Interviewer: How does a binder grip a helix that mixes small hydrophobic side chains with polar and acidic ones, flanked by loops? That is the problem on this mRNA interferase from Bdellovibrionota.

The target: MLRGEVWSVALNPTKGSEQEGLRPAVIVSPDSMNKALDTKVVVPLTSKIKKWPSRVNTDFKNSKGQAMCEQIRTVSSKRLVKNLGILSDGEVVEVLSVLHALYGQP

The starting nanobody: QVQLVESGGGLVQAGGSLRLSCVVSGSISRIDRMGWYRQAPGKQRELVAAIISRGITVYVDSVKGRFTISKDNAKKTVYLQMNSLKPEDTADYFCNLASFGPEGLDVWGQGTQVTVSS

Backbone model:
């Protein structure tokens, strides 16, 4: 589980065995943290485009969408169900730069 | 109304240099991130470089060591110095401004064309 990988993630588990809330999400935590801790930091991907400064346009497996930096969250590795692939290095750099702008001092 | 105007594009031979400018006009309470993006024909628009609050800069690997983003707060201008240009740098270059102030802003300029001949 490495930074830039896109996984199918159970972000909003419900009671029982339903798969509602499975979403693609990109791992943004550093690989030293990914190796040392069970917890990963992820940014969900969506196909629903919104013009907002926290959104990063993506083209993952020829499917256009956005990384929703405003919905960054931590998850247990147990919620990472399937590796779907990897974002391009440029898309990862862009996501990280938007996260920096979102939380950095003005 | 906030507007961005790019300039400085043109035709240049491989190995040459260009300096792009992006002038911010209008009233804005805060600027959290400015970035340069590029789009080649038939390709997706991609990040080139960004400058964030407190002057932190980021670059994609394909331009590291060749391109430099900088800003002049007095002139409300962001620059992209492009050195050692290659034909693969040929694209429309766009300036972007992000503000996380009260009305989240995501503003784009109209672009300036850069053509690098071999």
């Amino acid at each position: 589980m490495l930074r830039g990988e896109v996984w199918s993630v159970a972000l909003n588990p419900t009671k029982g065995s339903e798969q509602e809330g499975l979403r693609p999400a990109v791992i943004v935590s550093p690989d030293s943290m990914n190796k040392a801790l069970d917890t990963k930091v992820v940014v969900p991907l969506t196909s629903k485009i919104k013009k907002w400064p926290s959104r990063v346009n993506t083209d993952f497996k020829n499917s256009k969408g956005q990384a929703m930096c405003e919905q960054i969250r931590t998850v247990s590795s147990k919620r990472l169900v399937k590796n779907l692939g990897i974002l391009s290095d440029g898309e990862v750099v862009e996501v990280l730069s938007v996260l920096h702008a979102l939380y950095g001092q003005p | 109304q906030v507007q961005l105007v790019e300039s400085g594009g043109g035709l240049v031979q491989a190995g040459g240099s260009l300096r792009l400018s992006c002038v911010v006009s209008g009233s804005i309470s805060r600027i959290d991130r400015m970035g340069w993006y590029r789009q080649a024909p038939g390709k997706q628009r991609e990040l080139v470089a960004a400058i964030i609050s407190r002057g932190i800069t980021v670059y994609v690997d394909s331009v590291k060591g060749r391109f430099t983003i900088s800003k002049d707060n007095a002139k409300k201008t962001v620059y992209l110095q492009m050195n050692s240009l290659k034909p693969e740098d040929t694209a429309d270059y766009f300036c972007n401004l992000a503000s996380f102030g009260p009305e989240g802003l995501d503003v784009w300029g109209q672009g300036t064309q850069v053509t690098v001949s071999s």

Designer: It has to cover nonpolar surface while leaving polar groups a partner or access to water. All structures and outcomes here are computed predictions, not measurements. Numbering runs sequentially along each chain, without an antibody scheme.

Interviewer: Each variant is compared with the working design, the best so far. What does A98M do in the nanobody's CDR3?

Designer: It ranks worse. Alanine only grazes target P53, while methionine rests against target P53 and V98. The added contact doesn't explain the decline, and alanine stays.

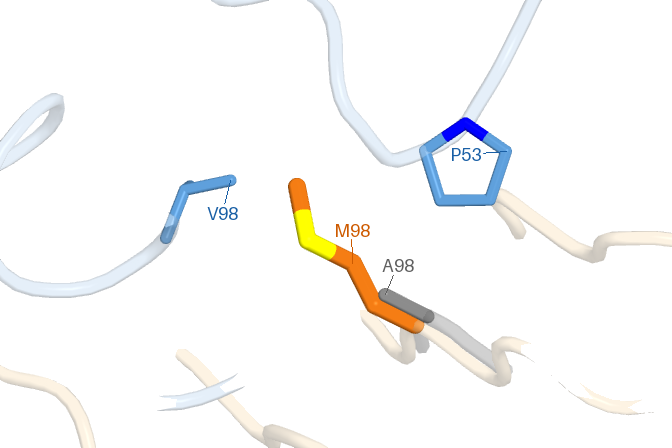
A98M beside target P53 and V98, with the old side chain gray, the new one orange and target residues blue. Each close-up shows one of several predicted models, with close polar atoms joined by dashes; only those that persist from model to model count as bonds in the text.

Interviewer: And A98I?

Designer: That ranks better and becomes the working design. Isoleucine also reaches target P53 and V98, so shape probably matters: its branched, less flexible side chain may fit this nonpolar patch more readily than methionine.

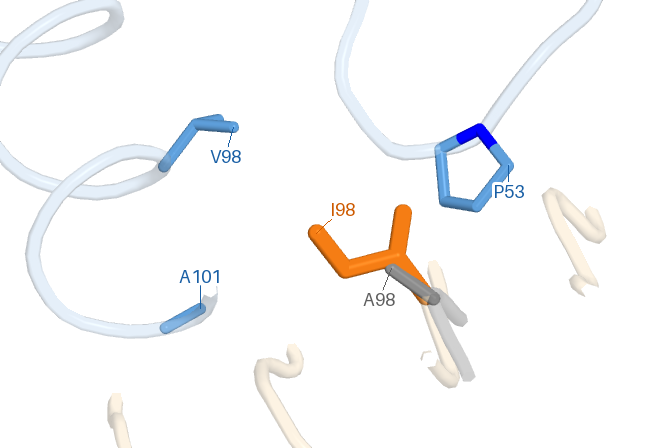
A98I with target P53, V98 and A101.

Interviewer: What about F100L, further along CDR3?

Designer: Computed binding goes down sharply. Phenylalanine spans target P53 and S54 in a loop and A101 and L102 in the helix. Leucine misses S54, while binder I98 loses target V98 and binder D106 loses its backbone hydrogen bond to target K51. The ring may brace the whole CDR3.

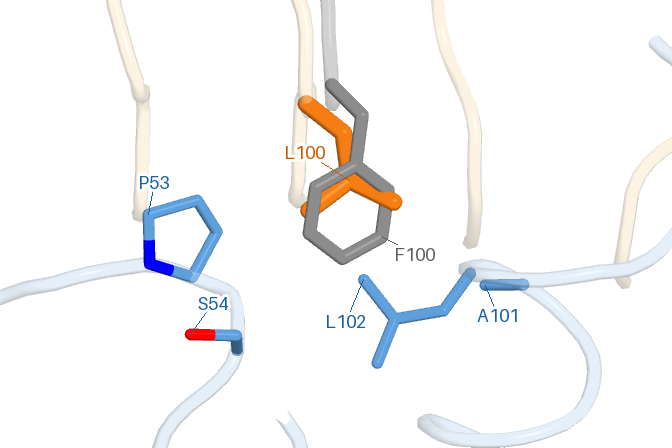
F100L with target P53, S54, A101 and L102.

Interviewer: How does I98V fare?

Designer: It ranks worse. One carbon shorter, valine keeps target P53 but no longer reaches target V98, and the bond from binder D106 to target K51 disappears. Isoleucine's extra reach seems useful.

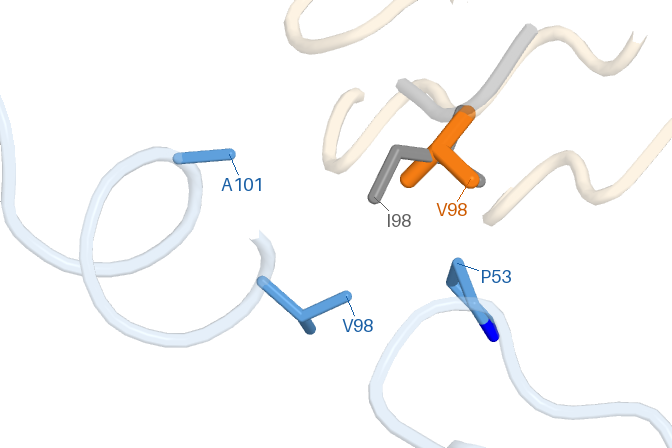
I98V with target P53, V98 and A101.

Interviewer: What happens with R54Y in CDR2?

Designer: The mutation is predicted to diminish binding. Arginine lies against target Q105 and hydrogen-bonds to it, whereas tyrosine hardly meets it. Binder S53 also comes away from target P106, suggesting a looser hold on the target's tail.

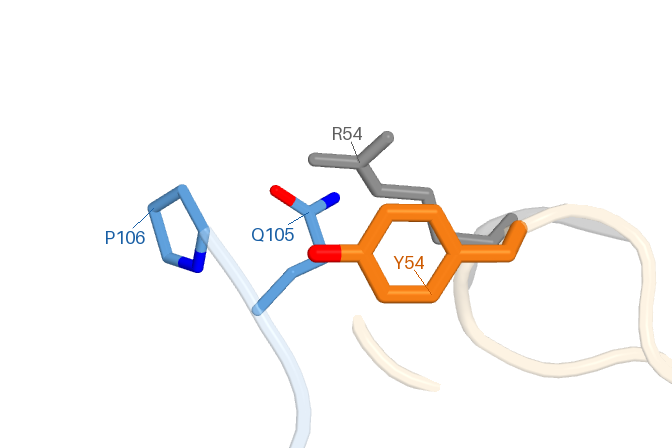
R54Y with target Q105 and P106.

Interviewer: And R33Y in CDR1?

Designer: It ranks far worse. Arginine hydrogen-bonds to target S97 and lies along S97, V98 and A101. With tyrosine, no reliable binding arrangement emerges. A rigid ring may be unable to copy that pairing of flexible stem and polar tip.

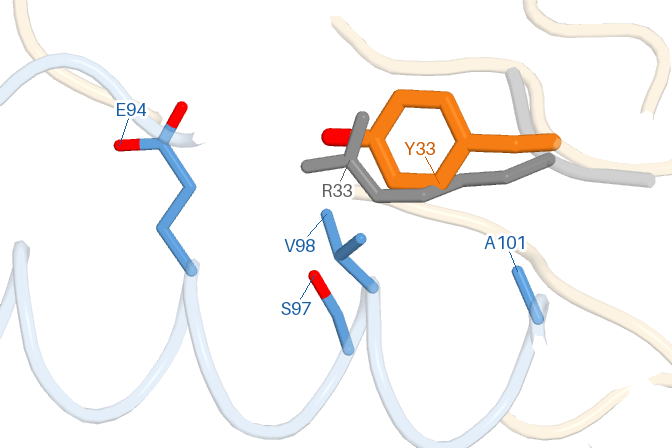
R33Y laid onto the earlier design's pose, with target E94, S97, V98 and A101.

Interviewer: What does D106V do in CDR3?

Designer: Computed binding goes up, and the mutation is kept. The backbone hydrogen bond to target K51 gives way to packing against target K51, W52 and P53. Valine plausibly suits those rings and lysine's hydrocarbon stem better than a charged aspartate does.

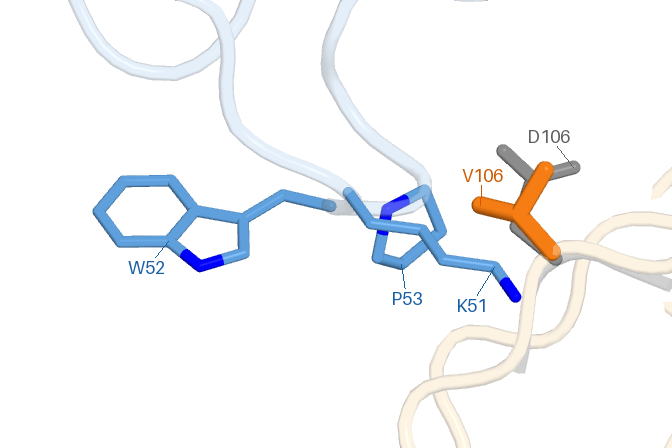
D106V with target K51, W52 and P53.

Interviewer: How about I56R in CDR2?

Designer: The ranking is about level, so isoleucine stays. Both side chains lean on target H100, and the added charge finds no new partner.

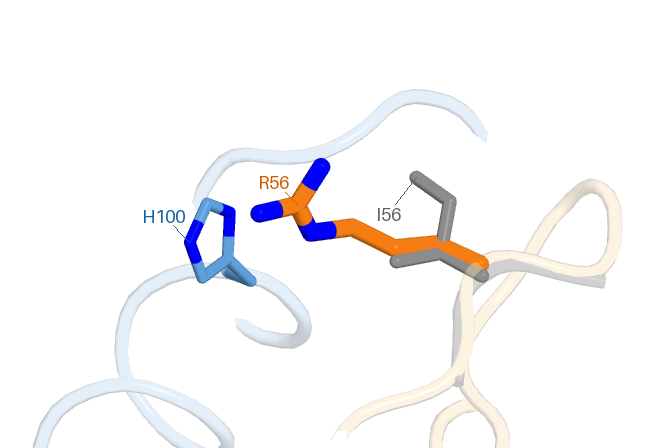
I56R with target H100.

Interviewer: And Y59D, also in CDR2?

Designer: Computed binding is essentially unchanged. Either residue only skims target V93. Binder S53 gains a hydrogen bond to the backbone of target Q105, but without evident benefit, and tyrosine remains.

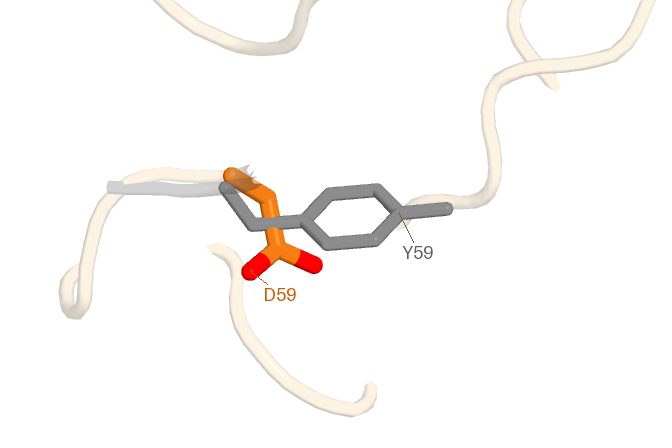
Y59D, with no target residue close enough to be drawn.

Interviewer: What comes of F100P?

Designer: It is predicted to diminish binding greatly, and the complex cannot be modelled with confidence. Proline removes the aromatic ring bridging the target's loop and helix, and its constrained backbone may also distort CDR3.

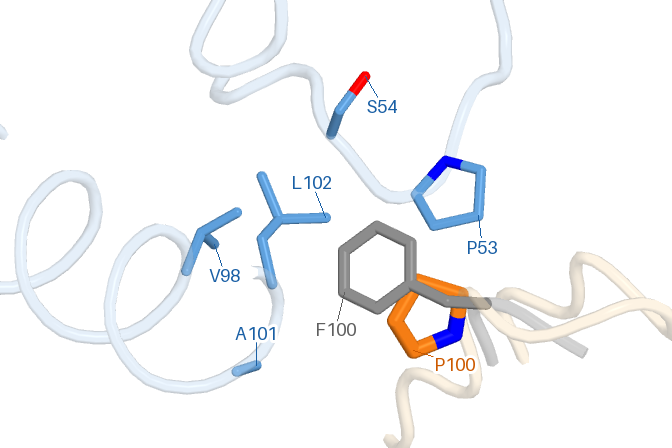
F100P with target P53, S54, V98, A101 and L102.

Interviewer: And R33V?

Designer: This variant ranks far worse, with no dependable placement on the target. Valine's short side chain cannot supply arginine's hydrogen bond to target S97. Together with tyrosine's result, that suggests a need for both reach and a well-placed polar tip.

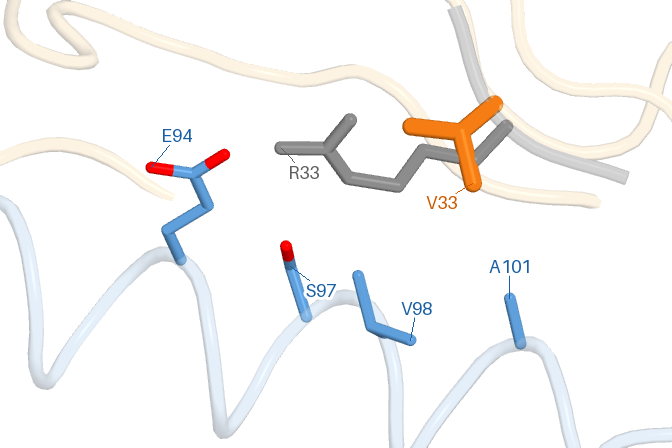
R33V with target E94, S97, V98 and A101.

Interviewer: What does V58F do in CDR2?

Designer: It is predicted to boost binding and joins the working design. Valine touches target V93, while phenylalanine lies further along the helix, on S97 and H100. Binder I52 loses target S97, but binder D61 gains packing and a backbone hydrogen bond with target D89. The broad ring and these adjustments may both contribute.

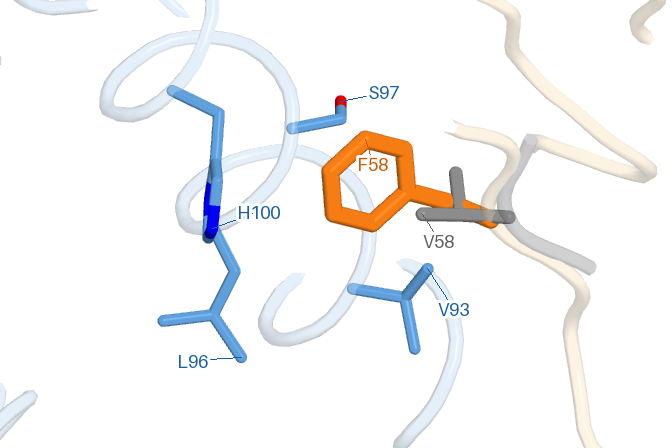
V58F with target V93, L96, S97 and H100.

Interviewer: And F58H at that position?

Designer: Computed binding goes down. Histidine contacts target L96 and S97 and hydrogen-bonds to H100, so contacts alone don't explain it. Perhaps stripping water from a polar ring costs more than the bond returns.

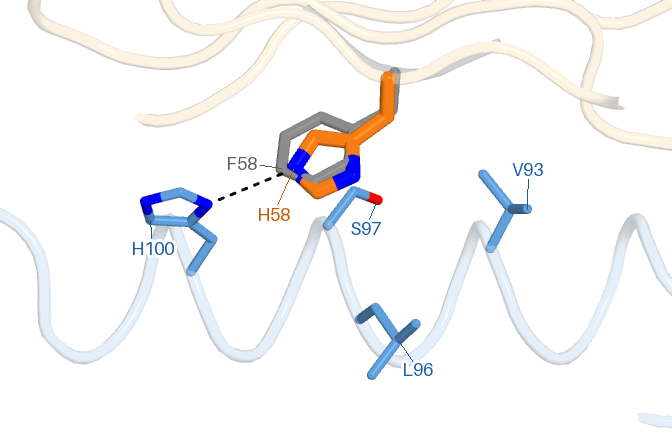
F58H with target V93, L96, S97 and H100.

Interviewer: How does V106P fare?

Designer: It ranks far worse. Valine sits against target P53 in the working design, whereas the proline variant yields no trustworthy arrangement. Proline is nonpolar too, so its rigidity or missing backbone NH may be responsible.

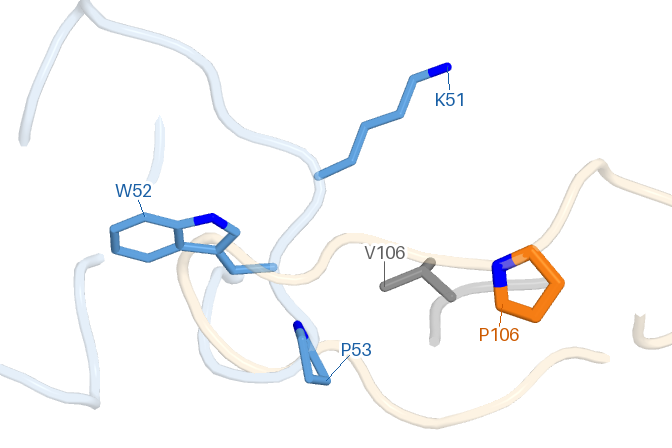
V106P laid onto the earlier design's pose, with target K51, W52 and P53.

Interviewer: What about S53N in CDR2?

Designer: It ranks about the same. Serine brushes target Q105 and P106, and asparagine settles more fully against P106 to no apparent advantage. Serine stays.

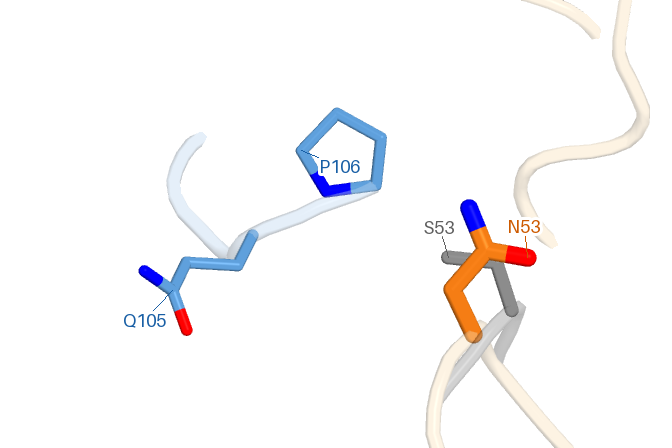
S53N with target Q105 and P106.

Interviewer: And D32N in CDR1?

Designer: Computed binding holds steady, and the mutation is not kept. Both residues scarcely reach target A101. Neither the lost charge nor a new contact between binder R30 and target P106 appears to matter much.

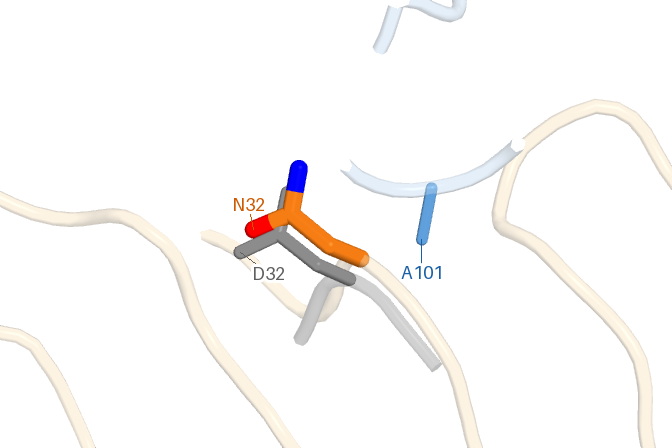
D32N with target A101.

Interviewer: What does S53F do?

Designer: The ranking hardly moves, so serine remains. Phenylalanine replaces serine's glancing contacts with packing across target H100, A101, G104, Q105 and P106. Binder R54 stops packing against Q105, however, which may offset the gain.

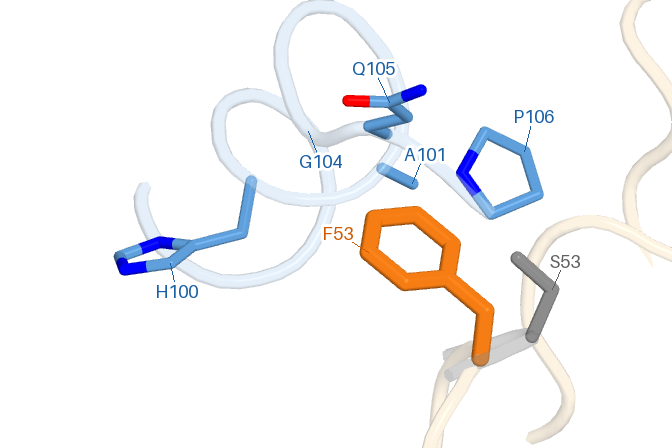
S53F with target H100, A101, G104, Q105 and P106.

Interviewer: Which design is best overall?

Designer: A98I+D106V+V58F, which ranks far better than the start and has a confidently predicted interface.

Its sequence: QVQLVESGGGLVQAGGSLRLSCVVSGSISRIDRMGWYRQAPGKQRELVAAIISRGITFYVDSVKGRFTISKDNAKKTVYLQMNSLKPEDTADYFCNLISFGPEGLVVWGQGTQVTVSS

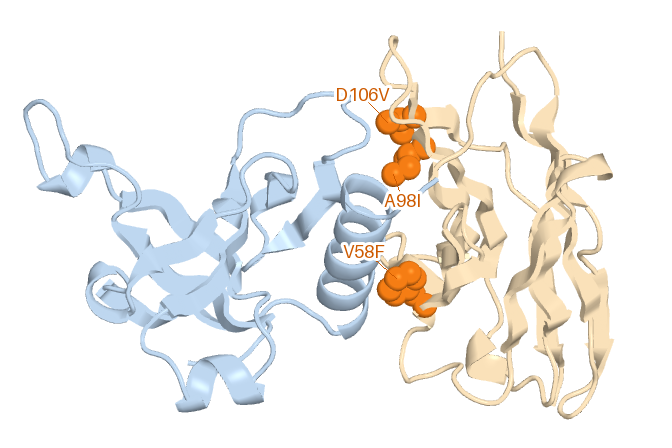
The whole final complex, with the target pale blue, the binder pale orange and the side chains changed by A98I+D106V+V58F as orange spheres.

Interviewer: So what does this target want from a binder?

Designer: The predictions favor two anchors: binder R33, bonding to target S97, and binder F100, bridging the target's P53 loop and the helix. Around them they favor hydrophobic side chains of particular shapes: isoleucine at 98 against target P53 and V98, valine at 106 against target P53, and phenylalanine at 58 over target S97 and H100. At 54, they prefer arginine, bonding to target Q105. The binder's Y37, Q44, L47, I52 and D61 also make contact, but no variant tests them.

They disfavor replacing either anchor, proline at 100 or 106, methionine or valine at 98, histidine at 58 and tyrosine at 54. The mutations tried at binder positions 32, 53, 56 and 59 change little. Extra contact alone does not raise computed binding, which seems to depend on a side chain fitting its patch.